# Side-chain swaps in a nanobody against an archaeal SRP19

The starting design was a nanobody (VHH) with its CDR2 and neighbouring framework laid against a helix of the signal recognition particle 19 kDa protein from Candidatus Verstraetearchaeota. All structures and outcomes here were computed, and none was measured.

Target: MSRDRNYLVVWPAYFDSQRTRLEGRKVPKALSVEAPSVELIYEVCKELGLAPILELDKRLPRSHWEKSGRVLIKKVKKKTDLLMEIGKALHDKSLALKLKPGSKSK

Starting nanobody: DVQLQESGGGSVQAGGSLTLSCTASGLISRILDMGWYRQAPGKERELIATILSTGFINYKDSVQGRFIITRDNTGDNTKSTVTLQMNRLKPEDTAVYYCNTSDYRTGEQTWGQGTRVTVSS

Predicted structure:
Amino acid sequence: MSRDRNYLVVWPAYFDSQRTRLEGRKVPKALSVEAPSVELIYEVCKELGLAPILELDKRLPRSHWEKSGRVLIKKVKKKTDLLMEIGKALHDKSLALKLKPGSKSK
Amino acid sequence: DVQLQESGGGSVQAGGSLTLSCTASGLISRILDMGWYRQAPGKERELIATILSTGFINYKDSVQGRFIITRDNTGDNTKSTVTLQMNRLKPEDTAVYYCNTSDYRTGEQTWGQGTRVTVSS
Repeated sequence: MSRDRNYLVVWPAYFDSQRTRLEGRKVPKALSVEAPSVELIYEVCKELGLAPILELDKRLPRSHWEKSGRVLIKKVKKKTDLLMEIGKALHDKSLALKLKPGSKSK
Repeated sequence: DVQLQESGGGSVQAGGSLTLSCTASGLISRILDMGWYRQAPGKERELIATILSTGFINYKDSVQGRFIITRDNTGDNTKSTVTLQMNRLKPEDTAVYYCNTSDYRTGEQTWGQGTRVTVSS
């Protein structure tokens, strides 16, 4: 019996609105946030039920000066669909946090 | 292995406050996060608040600003304790609240026995 377990590696750069696609962004800017933390991505994945594992000390292979961390998730559907779901949830979560701090004018 | 001991909870009127506490013991160096989920009758268990070993805190949107999770960082490194201060409680906060931890390496979760919170109108 073979066990087919696929993991996806998810980097914060994938959802960073400050990066171009060439710089590693994998979703449209409308589904991105400014400089997302790996912790926020972990929590979003946990809320989505993706069974995430957080690896804080990992660096992007080509950006050794950027200790961003990464999240591992189970590949339960196409990578692009998962990234879009994570991006949407991440964007919505970030927007909700900005609205809650008690300032309406900013 | 990690063992969880919960305390707190009970009944209050709407607008009231309650405090939950959860203490982890055993192999606590493997704990990535601690926090609470809750489950109301007929509903799925839902994440309420977590605090990561990094100090990062996440709340469910409906409790943001009302609930405060804190971690006790005292010198007893054989235990890890978190506290959930629940303010301005509403009837929809009525549920069984479960302390939860995640293993740093595997993502495997450990659950407390559950603490009932009842908010009457």

Numbering is sequential along each chain, not an antibody scheme, and residues belong to the nanobody unless marked as the target's.

Leu52 and Phe56 covered the helix around target Glu39 and Glu43, while Thr50 hydrogen-bonded to that Glu43. Asp33, Tyr37, Leu47 and Ser102 surrounded target Lys46, and Asn58, Tyr59 and Asp61 reached target Lys93 on another helix.

## Round 1: Phe56→Tyr/Tyr59→His

In CDR2, Phe56 rested on target Glu39, Leu40 and Glu43, and the Tyr59 backbone hydrogen-bonded to target Lys93. The pair of swaps was predicted to be deleterious and was dropped. No reliable pose emerged, and neither swap could be blamed individually.

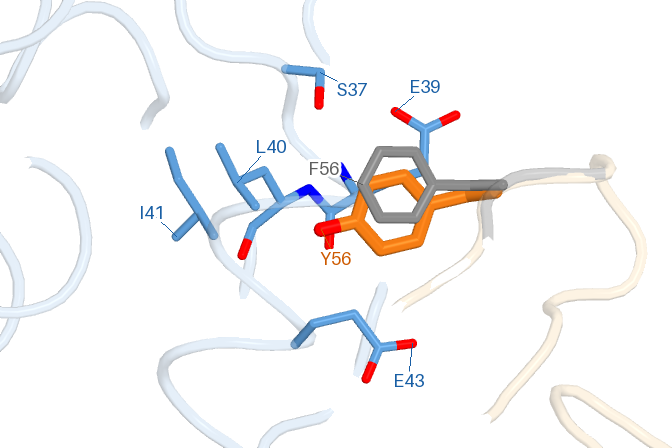
Phe56→Tyr overlaid on the parent pose, with the old side chain gray, the new one orange, and target Glu39, Leu40 and Glu43 blue. The close-ups each come from a single predicted structure, whose polar contacts are dashed; the text follows the consensus of the predictions, so the two can differ.

## Round 2: Gly107→Ala

Gly107 in CDR3 grazed target Ile53. Adding a methyl group was predicted to be neutral, so the parent sequence stayed. Alanine settled against target Ala51, apparently too small a gain to matter here.

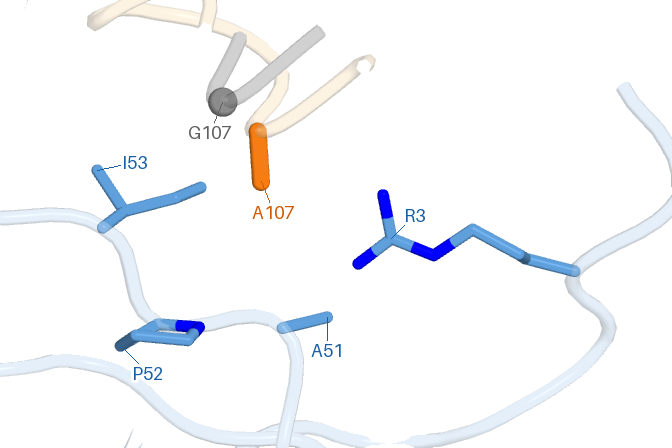
Gly107→Ala beside target Ala51, Pro52 and Ile53.

## Round 3: Thr50→Ile/Ser102→His

Thr50 in CDR2 hydrogen-bonded to target Glu43, and Ser102 in CDR3 to target Lys46. Together the swaps were predicted to be strongly deleterious, and the model could not place the variant with confidence. Trading small hydroxyl residues for bulkier ones probably disrupted this charged patch, though their effects could not be separated.

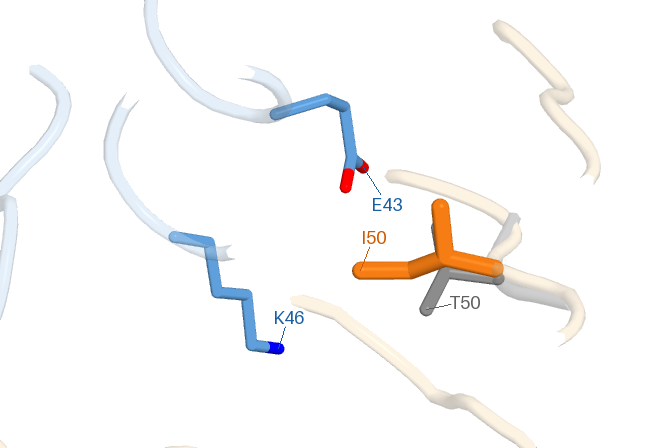
Thr50→Ile overlaid on the parent pose, near target Glu43 and Lys46.

## Round 4: Phe56→Leu

The Phe56 ring lay across target Glu39, Leu40 and Glu43. Leucine was predicted to be strongly deleterious and gave no dependable pose. Hydrophobicity alone seemed insufficient, perhaps because a flat ring covers the glutamates' aliphatic stems better.

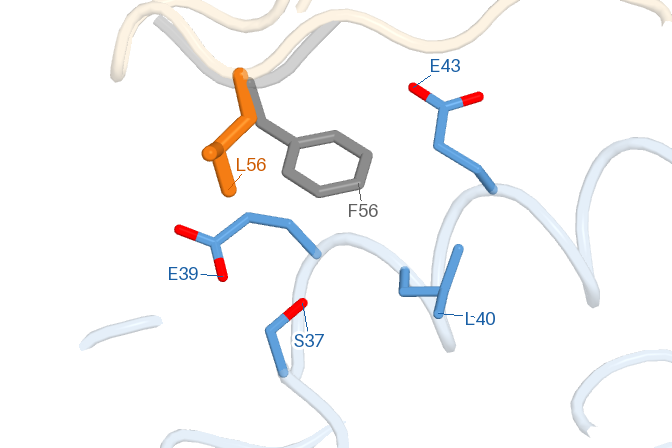
Phe56→Leu overlaid on the parent pose, near target Glu39, Leu40 and Glu43.

## Round 5: Thr50→Ser

Thr50 offered its hydroxyl to target Glu43. Removing its methyl group was predicted to be beneficial, and this variant became the parent sequence. Ser50 hydrogen-bonded to both target Glu43 and Lys46, while Ser102 lost its bond to that lysine. An unbranched side chain may have positioned the hydroxyl more freely.

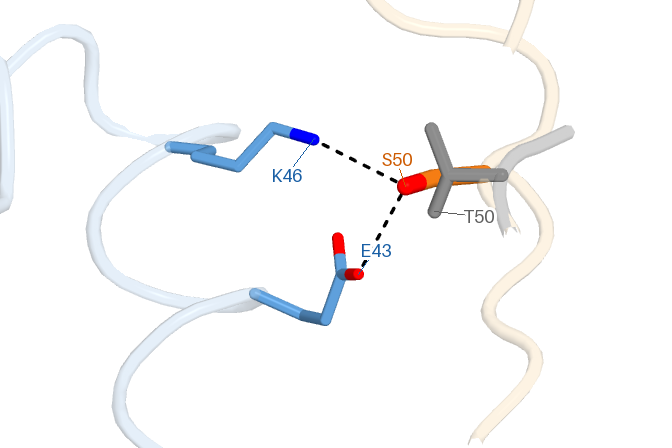
Thr50→Ser beside target Glu43 and Lys46.

## Round 6: Ser50→Lys

Ser50 bridged target Glu43 and Lys46. The swap to lysine was predicted to be strongly deleterious, with no trustworthy pose. Although lysine can pair with glutamate, it was probably too long here and brought positive charge close to target Lys46.

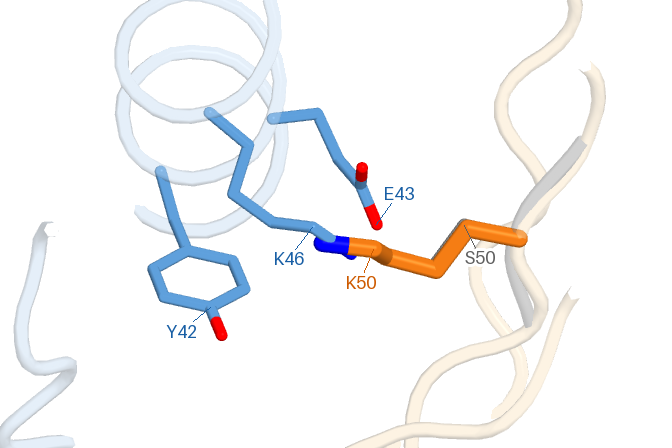
Ser50→Lys overlaid on the parent pose, near target Tyr42, Glu43 and Lys46.

## Round 7: Leu32→Ala

Leu32 in CDR1 leaned on target Tyr42 and Leu54. Trimming it was predicted to be beneficial, and Ala32 joined Ser50 in the parent sequence.

Alanine only brushed target Tyr42, but neighbouring Asp33 now packed against target Tyr42 and Lys46 and no longer sat near the like charge of target Glu43. That better seating may have outweighed losing both the Ser50 bond to target Lys46 and the Asp61 salt bridge to target Lys93.

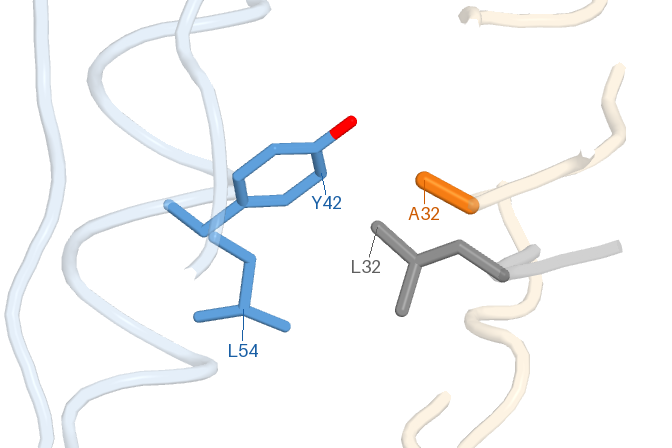
Leu32→Ala beside target Tyr42 and Leu54.

## Round 8: Thr106→Val

Thr106 in CDR3 made a backbone hydrogen bond to target Tyr7. The similarly shaped valine was predicted to be deleterious. The bond disappeared, leaving a faint contact with target Ile53. Since valine has the same backbone groups, the loop may have shifted.

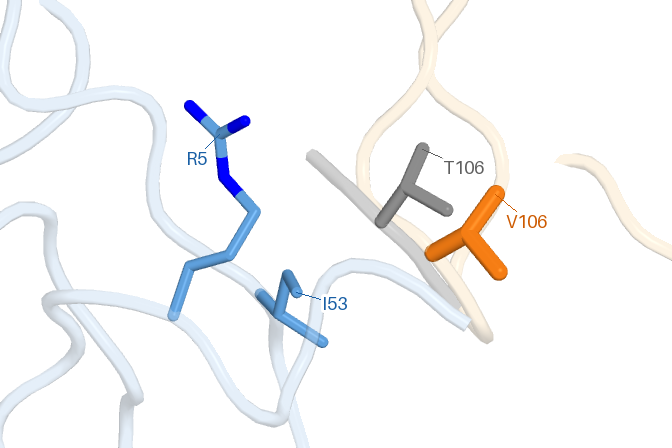
Thr106→Val beside target Arg5 and Ile53.

## Round 9: Leu52→Val

Leu52 in CDR2 sat against target Glu39, Tyr42 and Glu43. Shortening it was predicted to be neutral, and leucine was retained. Valine kept only the contact with target Glu43, but Thr54 gained packing and a hydrogen bond with target Glu39, which plausibly compensated.

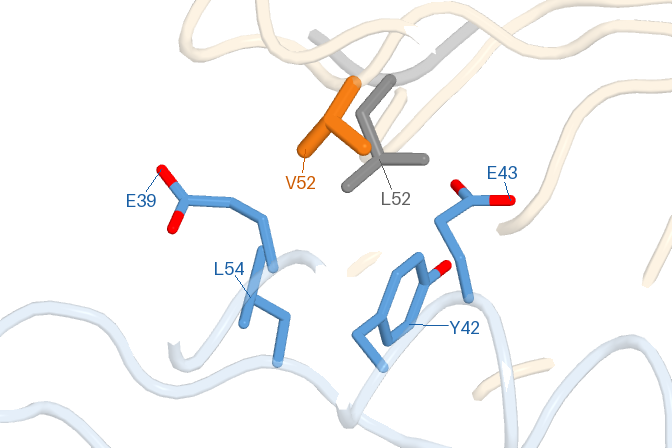
Leu52→Val beside target Glu39, Tyr42 and Glu43.

## Round 10: Ser102→Gln

In the current parent sequence, Ser102 again hydrogen-bonded to target Lys46. Glutamine was predicted to be strongly deleterious. It bonded to target Tyr42 instead, while Asp33 and Tyr37 lost their packing on target Lys46, and Leu47 came off target Glu47. The longer side chain probably disturbed the fit around the lysine, despite new hydrogen bonds from Ser50 and Thr54.

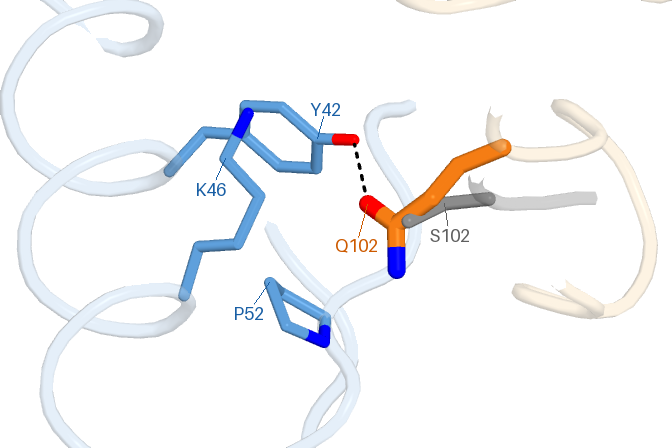
Ser102→Gln beside target Tyr42, Lys46 and Pro52.

## Round 11: Leu52→Phe/Thr54→Ser

Leu52 contacted target Glu39, Tyr42 and Glu43, and nearby Thr54 touched target Leu56. This combination was predicted to be strongly deleterious and yielded no convincing pose. Crowding by the ring was one possible cause, but this round alone could not separate the swaps.

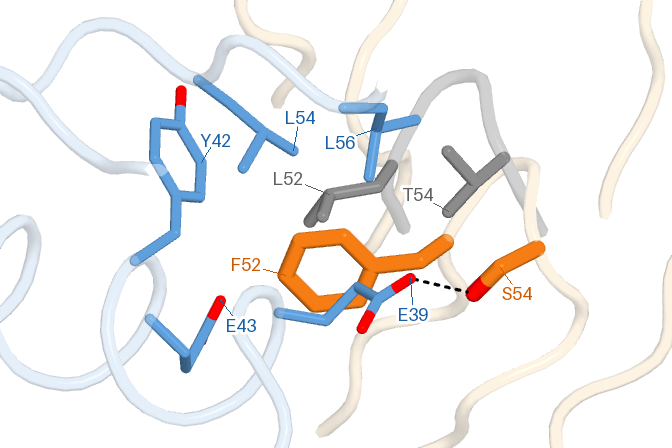
Leu52→Phe/Thr54→Ser near target Glu39, Tyr42, Glu43 and Leu56.

## Round 12: Asp33→Ser

Asp33 in CDR1 formed a salt bridge with target Lys46 and a hydrogen bond with target Tyr42, packing against both. Its replacement was predicted to be strongly deleterious. Serine managed only a hydrogen bond to the lysine, which also lost its contact with Tyr37. Both the charge and the reach of the carboxylate likely mattered.

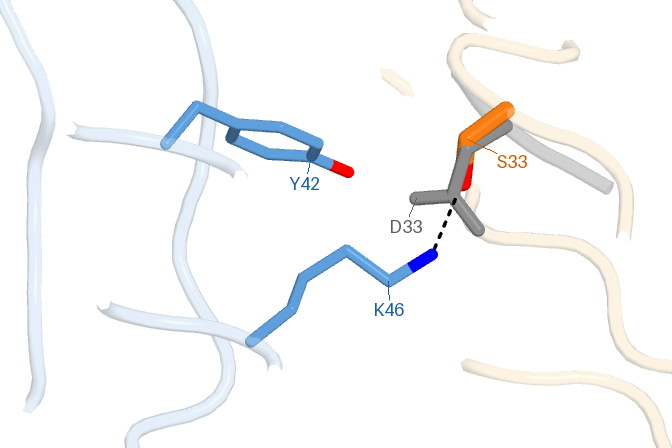
Asp33→Ser beside target Tyr42 and Lys46.

## Round 13: Ser102→Ala

The Ser102 hydroxyl engaged target Lys46. Deleting it was predicted to be deleterious. Alanine merely skimmed target Tyr42 and Lys46. Alongside the larger penalty for glutamine, this suggested that the position needed to be both small and polar.

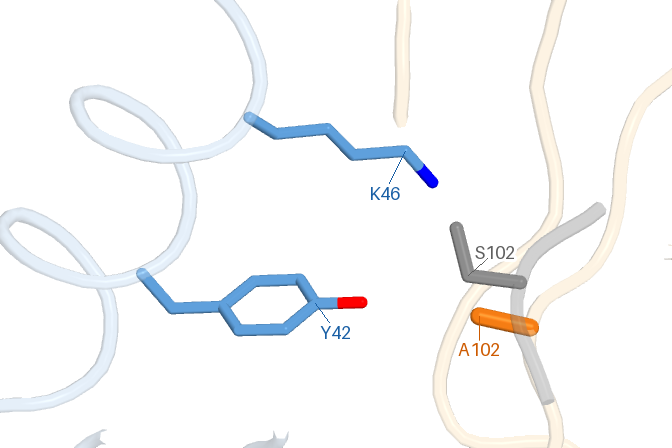
Ser102→Ala beside target Tyr42 and Lys46.

## Round 14: Leu52→Phe

Leu52, nestled among target Glu39, Tyr42 and Glu43, was now swapped with Thr54 left intact. Phenylalanine was predicted to be strongly deleterious, again without a reliable pose. It was therefore enough to account for round 11, and the tolerance for valine pointed to a size limit.

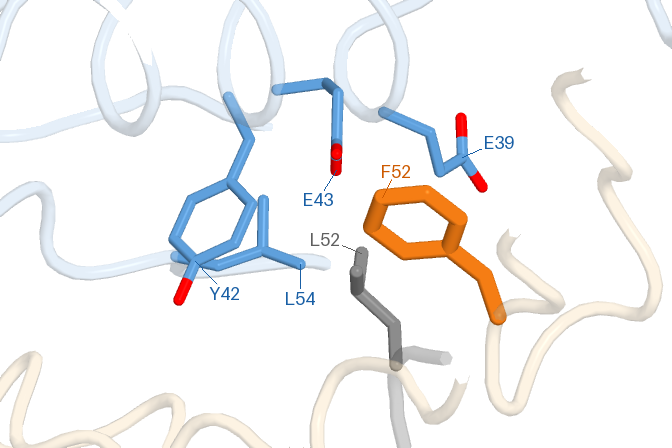
Leu52→Phe near target Glu39, Tyr42 and Glu43.

## Round 15: Tyr59→Trp/Tyr104→Phe

Tyr59 bonded through its backbone to target Lys93, while Tyr104 in CDR3 lightly touched target Ile53, Leu54 and Leu56. The double swap was predicted to be deleterious. Trp59 only grazed target Lys93 and Leu97, and Phe104 brushed target Ile53. The lost backbone bond and Asp33's renewed closeness to target Glu43 may have contributed, but neither swap was tested alone.

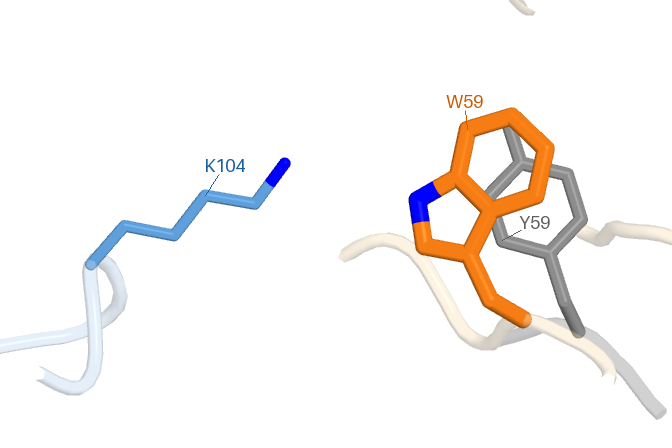
Tyr59→Trp shown with target Lys104.

## Round 16: Phe56→Ile

Phe56 still covered target Glu39, Leu40 and Glu43. Isoleucine was predicted to be strongly deleterious, and its complex could not be modelled confidently. As with leucine, a branched aliphatic group seemed a poor substitute for the ring.

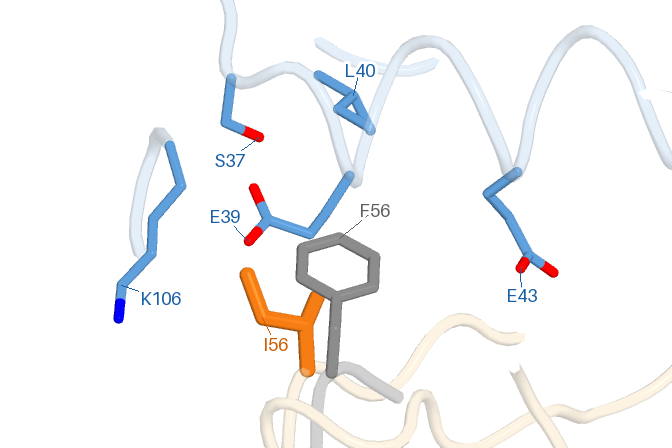
Phe56→Ile overlaid on the parent pose, near target Glu39, Leu40 and Glu43.

## Round 17: Tyr104→Arg/Gly107→Ala

Both CDR3 residues made only glancing contacts, Tyr104 with target Ile53, Leu54 and Leu56, and Gly107 with target Ala51, Pro52 and Ile53. The pair was predicted to be beneficial and was kept.

Ala107 packed against target Ala51 and Ile53, while Arg104 just reached that isoleucine. Ala107 alone had been neutral in an earlier background, so the gain could have come from arginine, the combination or the changed parent sequence. The contacts did not settle which.

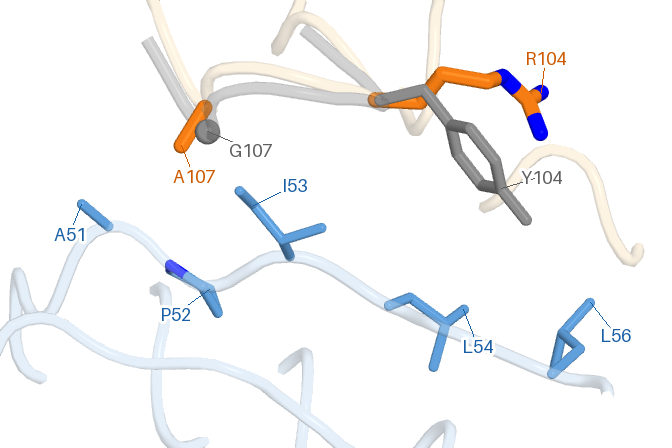
Tyr104→Arg/Gly107→Ala beside target Ala51, Pro52, Ile53, Leu54 and Leu56.

## What this target wants from a binder

The best design carried Leu32→Ala/Thr50→Ser/Tyr104→Arg/Gly107→Ala. It was predicted to be far better than the start, with a confidently modelled interface.

Final nanobody: DVQLQESGGGSVQAGGSLTLSCTASGLISRIADMGWYRQAPGKERELIASILSTGFINYKDSVQGRFIITRDNTGDNTKSTVTLQMNRLKPEDTAVYYCNTSDRRTAEQTWGQGTRVTVSS

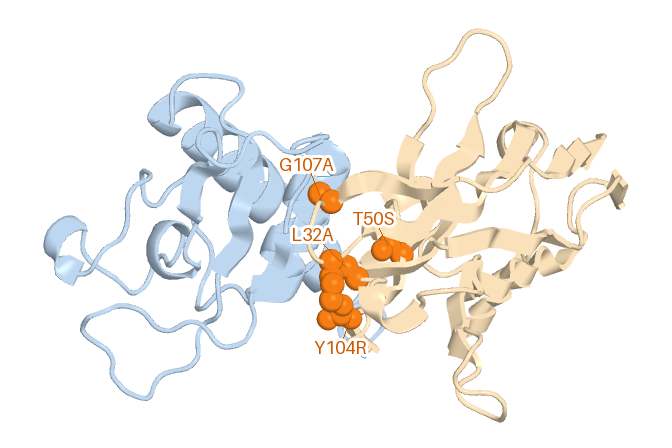
The final complex, with the target pale blue, the nanobody pale orange and side chains that differ from the start as orange spheres.

The predictions favored a close, polar fit around target Lys46: a carboxylate at position 33 and small hydroxyl side chains at 102 and at 50, the latter bonding to target Glu43. Tyr37, Leu47 and Asn100 also contacted the lysine, and Asn58 bonded to target Glu47 and Lys93, though these were never varied.

Along the same helix, they favored phenylalanine at 56 and a modest aliphatic residue, leucine or valine, at 52. At the edges, they preferred alanine at 32, Arg104 together with Ala107, and designs that kept the backbone bonds of Tyr59 and Thr106.

The changes to avoid, by these predictions, were extra bulk at 50, 52 or 102, an aliphatic residue at 56, and loss of the Asp33 charge or the Ser102 hydroxyl.